# Substitutions in a minibinder for a plasmid stabilization protein

The target is a plasmid stabilization protein from Prochlorothrix hollandica.

Target sequence: MKEFRQLMQRIVELQSTPRPHDSRPLNKYGLREIFSVDAGEYRICYRIQDDPEHHLGQVQVLMVDKRNDNTIYNRLRRCLG

Starting binder: SEKERFEKYKRVLEILYDAMDEVVEEIKENGLKLSKAEIIERIVDRAEERAKKEGLLDVLDLGSGDVSNVPPYPPRELVKVLQ

Predicted complex (target, then binder):
Amino acid sequence: MKEFRQLMQRIVELQSTPRPHDSRPLNKYGLREIFSVDAGEYRICYRIQDDPEHHLGQVQVLMVDKRNDNTIYNRLRRCLG
Amino acid sequence: SEKERFEKYKRVLEILYDAMDEVVEEIKENGLKLSKAEIIERIVDRAEERAKKEGLLDVLDLGSGDVSNVPPYPPRELVKVLQ
Repeated sequence: MKEFRQLMQRIVELQSTPRPHDSRPLNKYGLREIFSVDAGEYRICYRIQDDPEHHLGQVQVLMVDKRNDNTIYNRLRRCLG
Repeated sequence: SEKERFEKYKRVLEILYDAMDEVVEEIKENGLKLSKAEIIERIVDRAEERAKKEGLLDVLDLGSGDVSNVPPYPPRELVKVLQ
């Protein structure tokens, strides 16, 4: 399914480029240190965990949902508490 | 059913992270010289093939879930080979 490949490709690309030009910080939604990018009709919410030993940031995908509105941010906020 | 869907989504991410680790190891063991695009394509092809075998290609969203069940971080060596 093309949507599956599109999502997987974007997640892999984030590992080397964790803050692409279309990445959005979610601070205004009460989600500190969390970012989002879109992949087709889907939105990927992720965290960057610094690795100072290797001078790298690791991307942890937290949630993926269809990007019809801001509902994903409410869901994620509830999960993070 | 929501618990089952969340477990399938978690499985999809595990498949992807395993594919990343496997491709990185192949590059290192065989001294491969691949472009960034070629590395990504190998990872995605492998993940898609395995997800297809498990019937998971249509698992594209995470329902309401407990973030404590989020899959582990991908291998750190991936960033180095994608540079």

All structures and binding effects here are computed predictions, and experiments might show something different.

## Trial 1: R76A

Binder R76, in helix 3, forms a salt bridge with target D51 and a hydrogen bond with Q58. With alanine there, the design is about as likely to bind, by the model, as the starting design, which remains the reference. A76 only grazes target L56. Both polar bonds are gone, so they are probably dispensable.

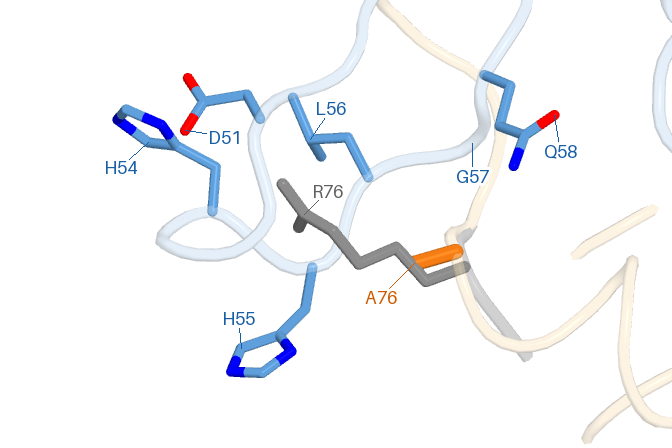
R76A near target D51, L56 and Q58, with the old side chain gray, the new one orange and target residues blue. Dashes in these pictures mark polar contacts in a single prediction; the discussion ignores those that don't recur across predictions.

## Trial 2: Y9F + V44I + E48L

Binder Y9, in helix 1, rests on target V64. In helix 2, V44 lies against target R5, M8 and Q9, while E48 touches F4 and pairs with R5. The predicted chance of binding hardly moves. F9 adds target V61 and L62, I44 keeps the same partners, and L48 adds M1 and M8. Extra nonpolar contact may offset the lost salt bridge.

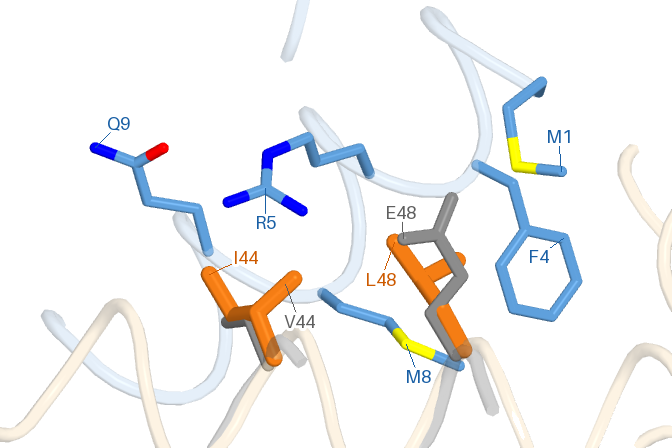
V44I + E48L beside target M1, F4, R5, M8 and Q9.

## Trial 3: L57A

L57, in the binder's long loop, packs against target F4. The model rates the alanine variant level with the reference. A57 merely brushes target M1 and F4, suggesting that little depends on this leucine. Other binder residues also cover F4.

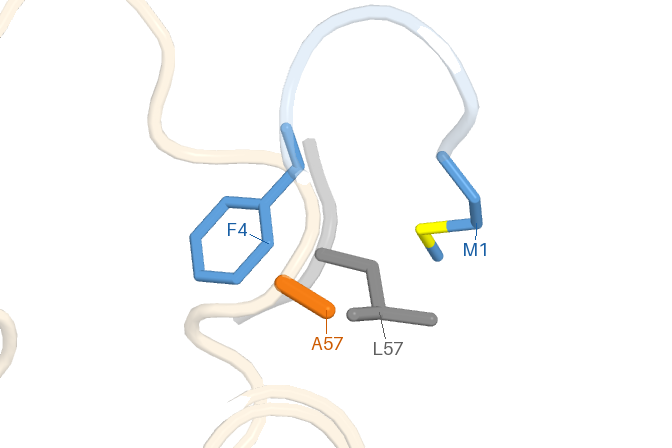
L57A beside target M1 and F4.

## Trial 4: L13N

Binder L13 reaches from helix 1 to V61 on a target strand. Binding is predicted to be about as likely after the substitution. The polar N13 finds no lasting partner, so the original hydrophobic contact seems to contribute little.

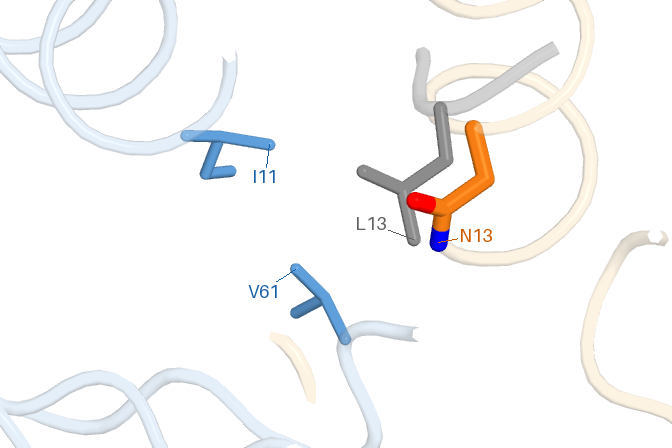
L13N near target I11 and V61.

## Trial 5: Y9H + L57H + D61A

Binder Y9 and L57 touch target V64 and F4, respectively, and the loop residue D61 skims target Y42, V64 and D65. The model sees no real difference. H9 loses contact, H57 lies against target M1 and F4, and A61 stays peripheral. Histidine's flat ring can apparently stand in for leucine beside F4.

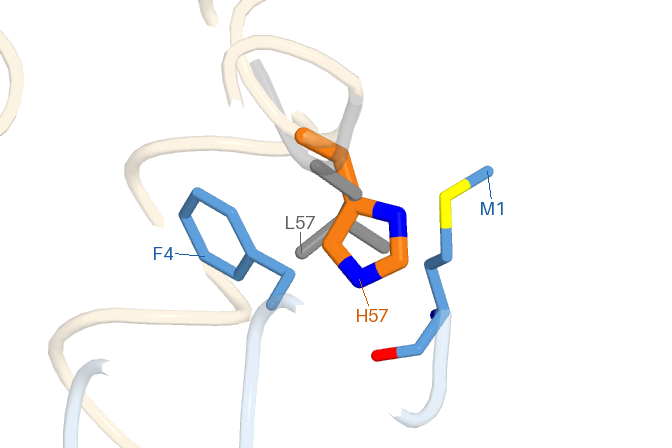
L57H beside target M1 and F4.

## Trial 6: V70K + Y73K + R76P

In the binder loop, V70 touches target Q60, while Y73 lies across Q49 and Q58 to Q60, hydrogen bonding to Q49 and Q60. Binder R76 holds target D51 and Q58. Replacing all three leaves the modelled likelihood of binding essentially unchanged. The lysines make little or no contact, and P76 meets target H54. A new hydrogen bond from binder S64 to target R75 may partly compensate.

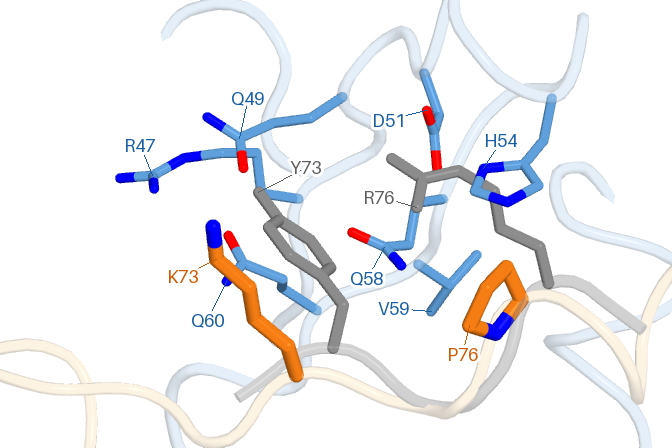
Y73K + R76P near target Q49, D51, H54, Q58 and Q60.

## Trial 7: L57I

Isoleucine replaces binder L57, which leans on target F4. By the model, this design is no more or less likely to bind. I57 touches both target M1 and F4. Moving the side chain's branch point preserves its size and hydrophobicity, which this tolerant site seems to accept readily.

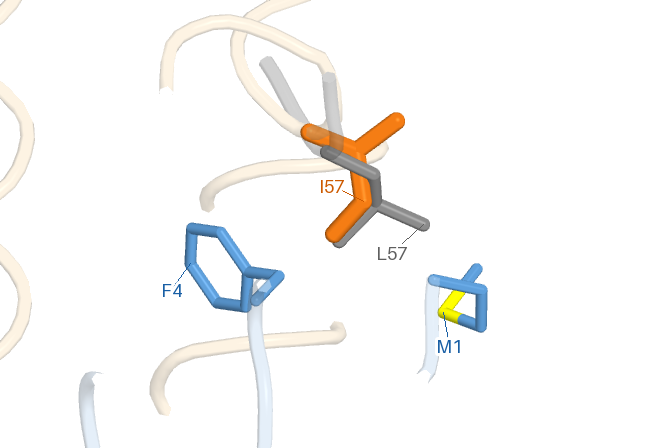
L57I next to target M1 and F4.

## Trial 8: L16E + L57R + V67T

Binder L16, in helix 1, sits against target M8, I11 and V12. In the loop, L57 touches target F4, and V67 touches C79 and L80. The prediction stays close to the reference. E16 keeps the same neighbors, R57 reaches target M1 and F4, and T67 hydrogen bonds to the C79 backbone. A charge beside a hydrophobic patch is usually costly, but the methylene groups of glutamate and arginine may preserve enough packing.

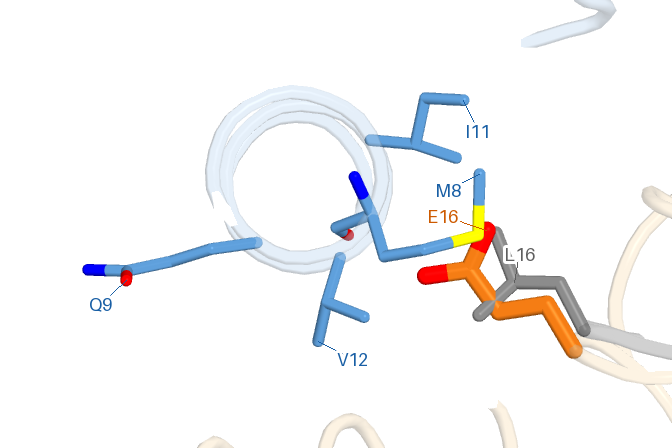
L16E against target M8, I11 and V12.

## Trial 9: K36R + L60I + L78N

Binder K36, in helix 2, hydrogen bonds to target S16. Loop residue L60 contacts target E3, F4, L7 and Y42, and L78, in helix 3, contacts Q15. Together the substitutions make no appreciable difference to predicted binding. R36 bonds to target S16, T17 and the E13 backbone, I60 gives up E3, and N78 loses contact. Gains and losses may cancel.

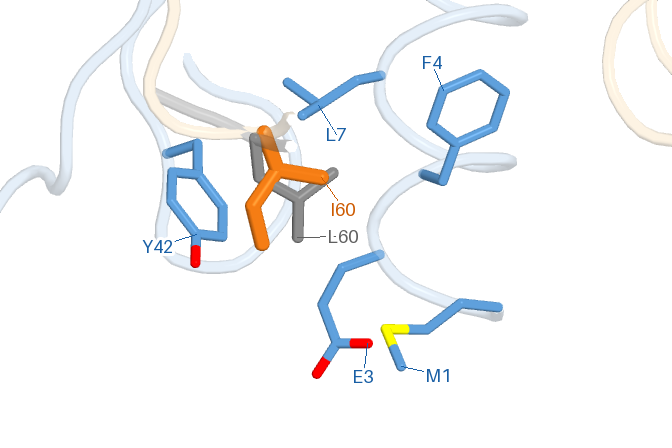
L60I among target E3, F4, L7 and Y42.

## Trial 10: Y9R

Arginine takes the place of binder Y9, whose ring lies on target V64. The model finds binding about equally likely. R9 loses that packing and sits near the similarly charged target R75. Any repulsion appears mild, perhaps because both side chains are flexible.

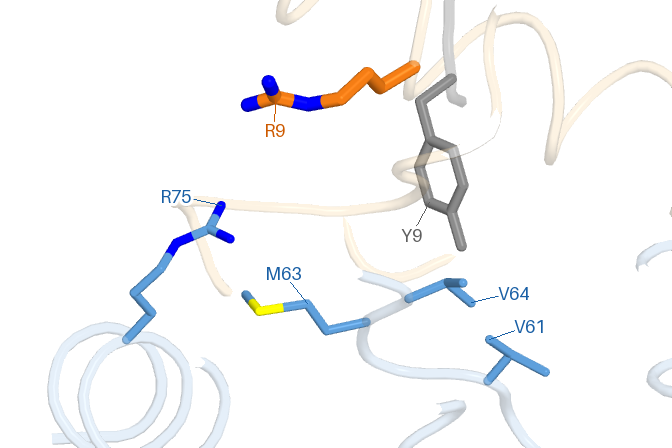
Y9R near target V64 and R75.

## Trial 11: G63A

G63, in the binder loop, makes only glancing contact with target M63. The alanine variant ties with the reference in the prediction. Its methyl group now packs against that methionine, an addition that is probably too small to matter.

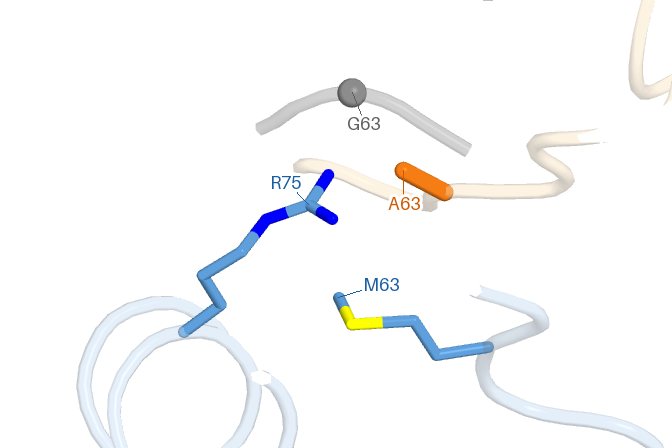
G63A near target M63 and R75, with the old binder overlaid on the new pose.

## Trial 12: L16I + Y73Q + R76Y

Binder L16 covers target M8, I11 and V12, Y73 bonds to Q49 and Q60, and R76 pairs with D51. The computed prospect of binding holds steady. I16 loses target I11, Q73 makes only faint contacts, and Y76 settles against H54 and L56. As in trial 6, the original polar bonds at binder positions 73 and 76 appear replaceable.

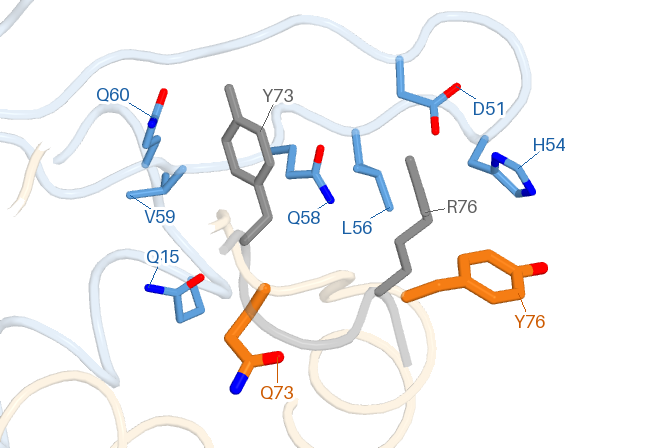
Y73Q + R76Y near target D51, H54, L56, Q58 and Q60.

## Trial 13: Y9K

Lysine replaces binder Y9, the neighbor of target V64. Modelled binding is neither more nor less likely. Like arginine, K9 leaves V64 and approaches the positive target R75, further suggesting that the ring is optional.

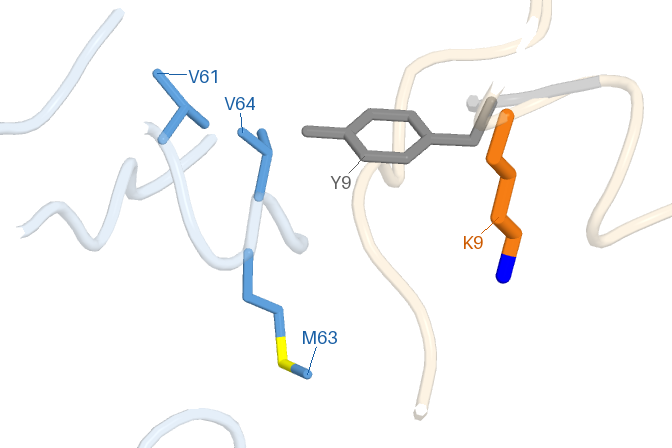
Y9K near target V61, M63 and V64.

## Trial 14: F6N

Binder F6, in helix 1, has no consistent contact with the target. With asparagine there, the design is more likely to bind, by the model, and becomes the reference, so F6N is carried forward.

N6 has no stable target contact either, but the binder loop sits differently. L60 gains a backbone hydrogen bond to target Y42, and S64 touches D65. Binder V67 leaves target C79 and now pairs with the L62 backbone, while binder Y73 loosens its hold. The benefit is presumably indirect, and the contacts do not show how it arises.

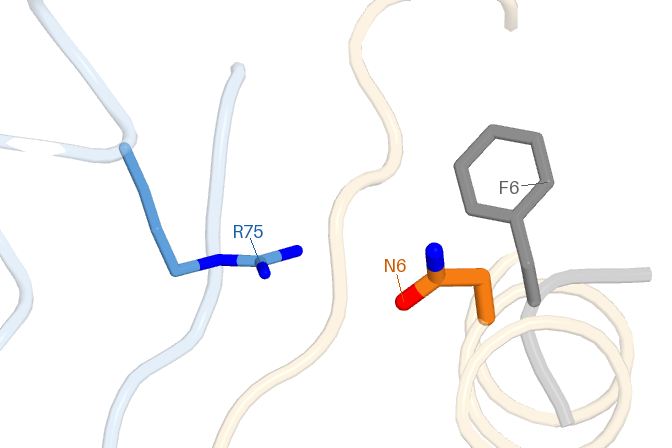
F6N, with target R75 shown.

## Trial 15: E2K + Y9Q + L57F

In the new reference, binder E2 in helix 1 makes no sustained target contact, Y9 touches target V64, and L57 touches M1 and F4. The model judges this variant far less likely to bind, and it is dropped.

The binder shifts on the target. K2 stays free, Q9 barely reaches target V64, and F57 keeps only M1. Binder E48 also loses target F4, and binder V12 loses target M8. Disturbed packing on this target helix may explain the decline, but no single substitution can be blamed.

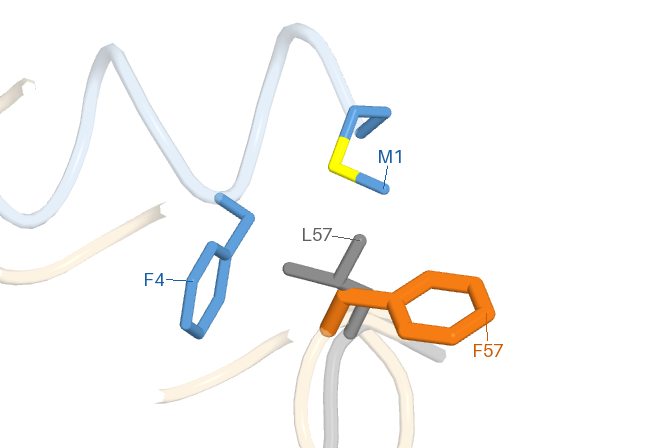
L57F near target M1 and F4.

## Trial 16: Y17N + L57I + Y73L

Binder Y17, in helix 1, lightly touches target I11, Q15 and V61. Binder L57 lies on target M1 and F4, and Y73 now only skims Q15, Q58 and V59. Binding becomes less likely in the model, so the reference stands.

I57 keeps its partners, whereas N17 and L73 have none that persist. L57I alone was neutral in the starting design, which points tentatively to the loss of one or both tyrosines.

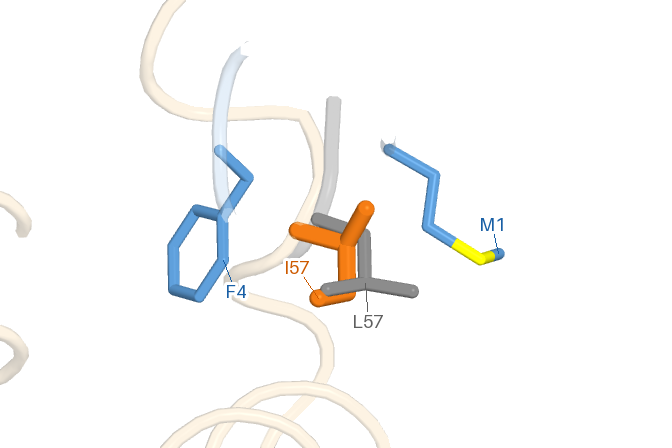
L57I alongside target M1 and F4.

## Trial 17: S64G + V67L + P75A

In the binder loop, S64 touches target D65, and V67 packs against V61 and L62 while pairing with the L62 backbone. Binder P75, in helix 3, rests on target Q58. This combination is predicted to be more likely to bind, and all three substitutions join F6N in the reference.

G64 makes a backbone hydrogen bond to target D65, L67 retains valine's contacts, and A75 only grazes Q15 and L56. Binder V70 gains a backbone hydrogen bond to target Q60. Glycine's flexibility and the removal of a rigid proline may let the loop follow the target strand more closely, though the individual effects are not separated.

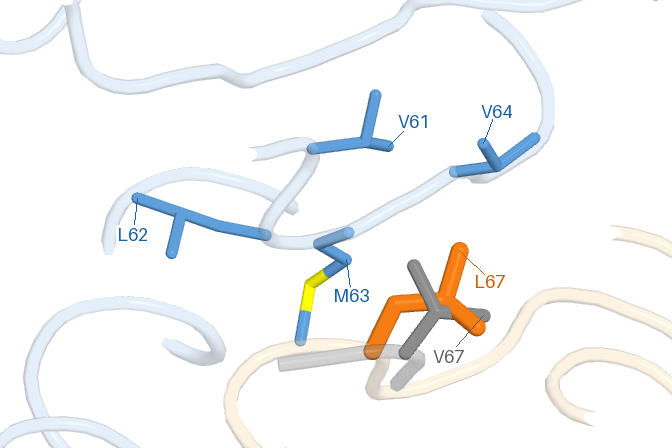
V67L beside target V61, L62, M63 and V64.

## The resulting design

The best design carries F6N + S64G + V67L + P75A. By the model, it is far more likely to bind than the starting design, and its interface is predicted with confidence.

Final binder: SEKERNEKYKRVLEILYDAMDEVVEEIKENGLKLSKAEIIERIVDRAEERAKKEGLLDVLDLGGGDLSNVPPYPARELVKVLQ

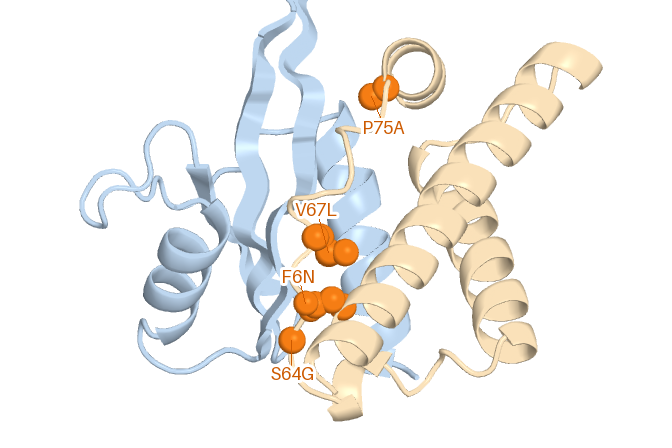
The final complex, with the target pale blue, the binder pale orange and the substituted side chains as orange spheres.

## What this target wants from a binder

The predictions favor largely nonpolar cover for target F4, M8, I11 and V12, supplied by binder V12, L16, M20, I43, V44 and A51. Alongside, acidic binder D45 and E48 pair with target R5. None of these positions was tested alone, and L16E and E48L were tolerated in combinations.

The models also favor a loop whose backbone hydrogen bonds along target Q60 to D65, using binder positions 64, 65, 67, 68 and 70. The preferred design has glycine at 64, a hydrophobic leucine at 67 and alanine at 75, with polar asparagine at 6, away from direct contact.

Binder positions 9, 13, 57 and 76 accept quite different side chains in the starting design, and extra contacts there bring no clear predicted gain. The predictions argue against E2K + Y9Q + L57F, which shifts the binder and thins its cover of target F4, and against Y17N + L57I + Y73L, which removes both tyrosines beside target Q15.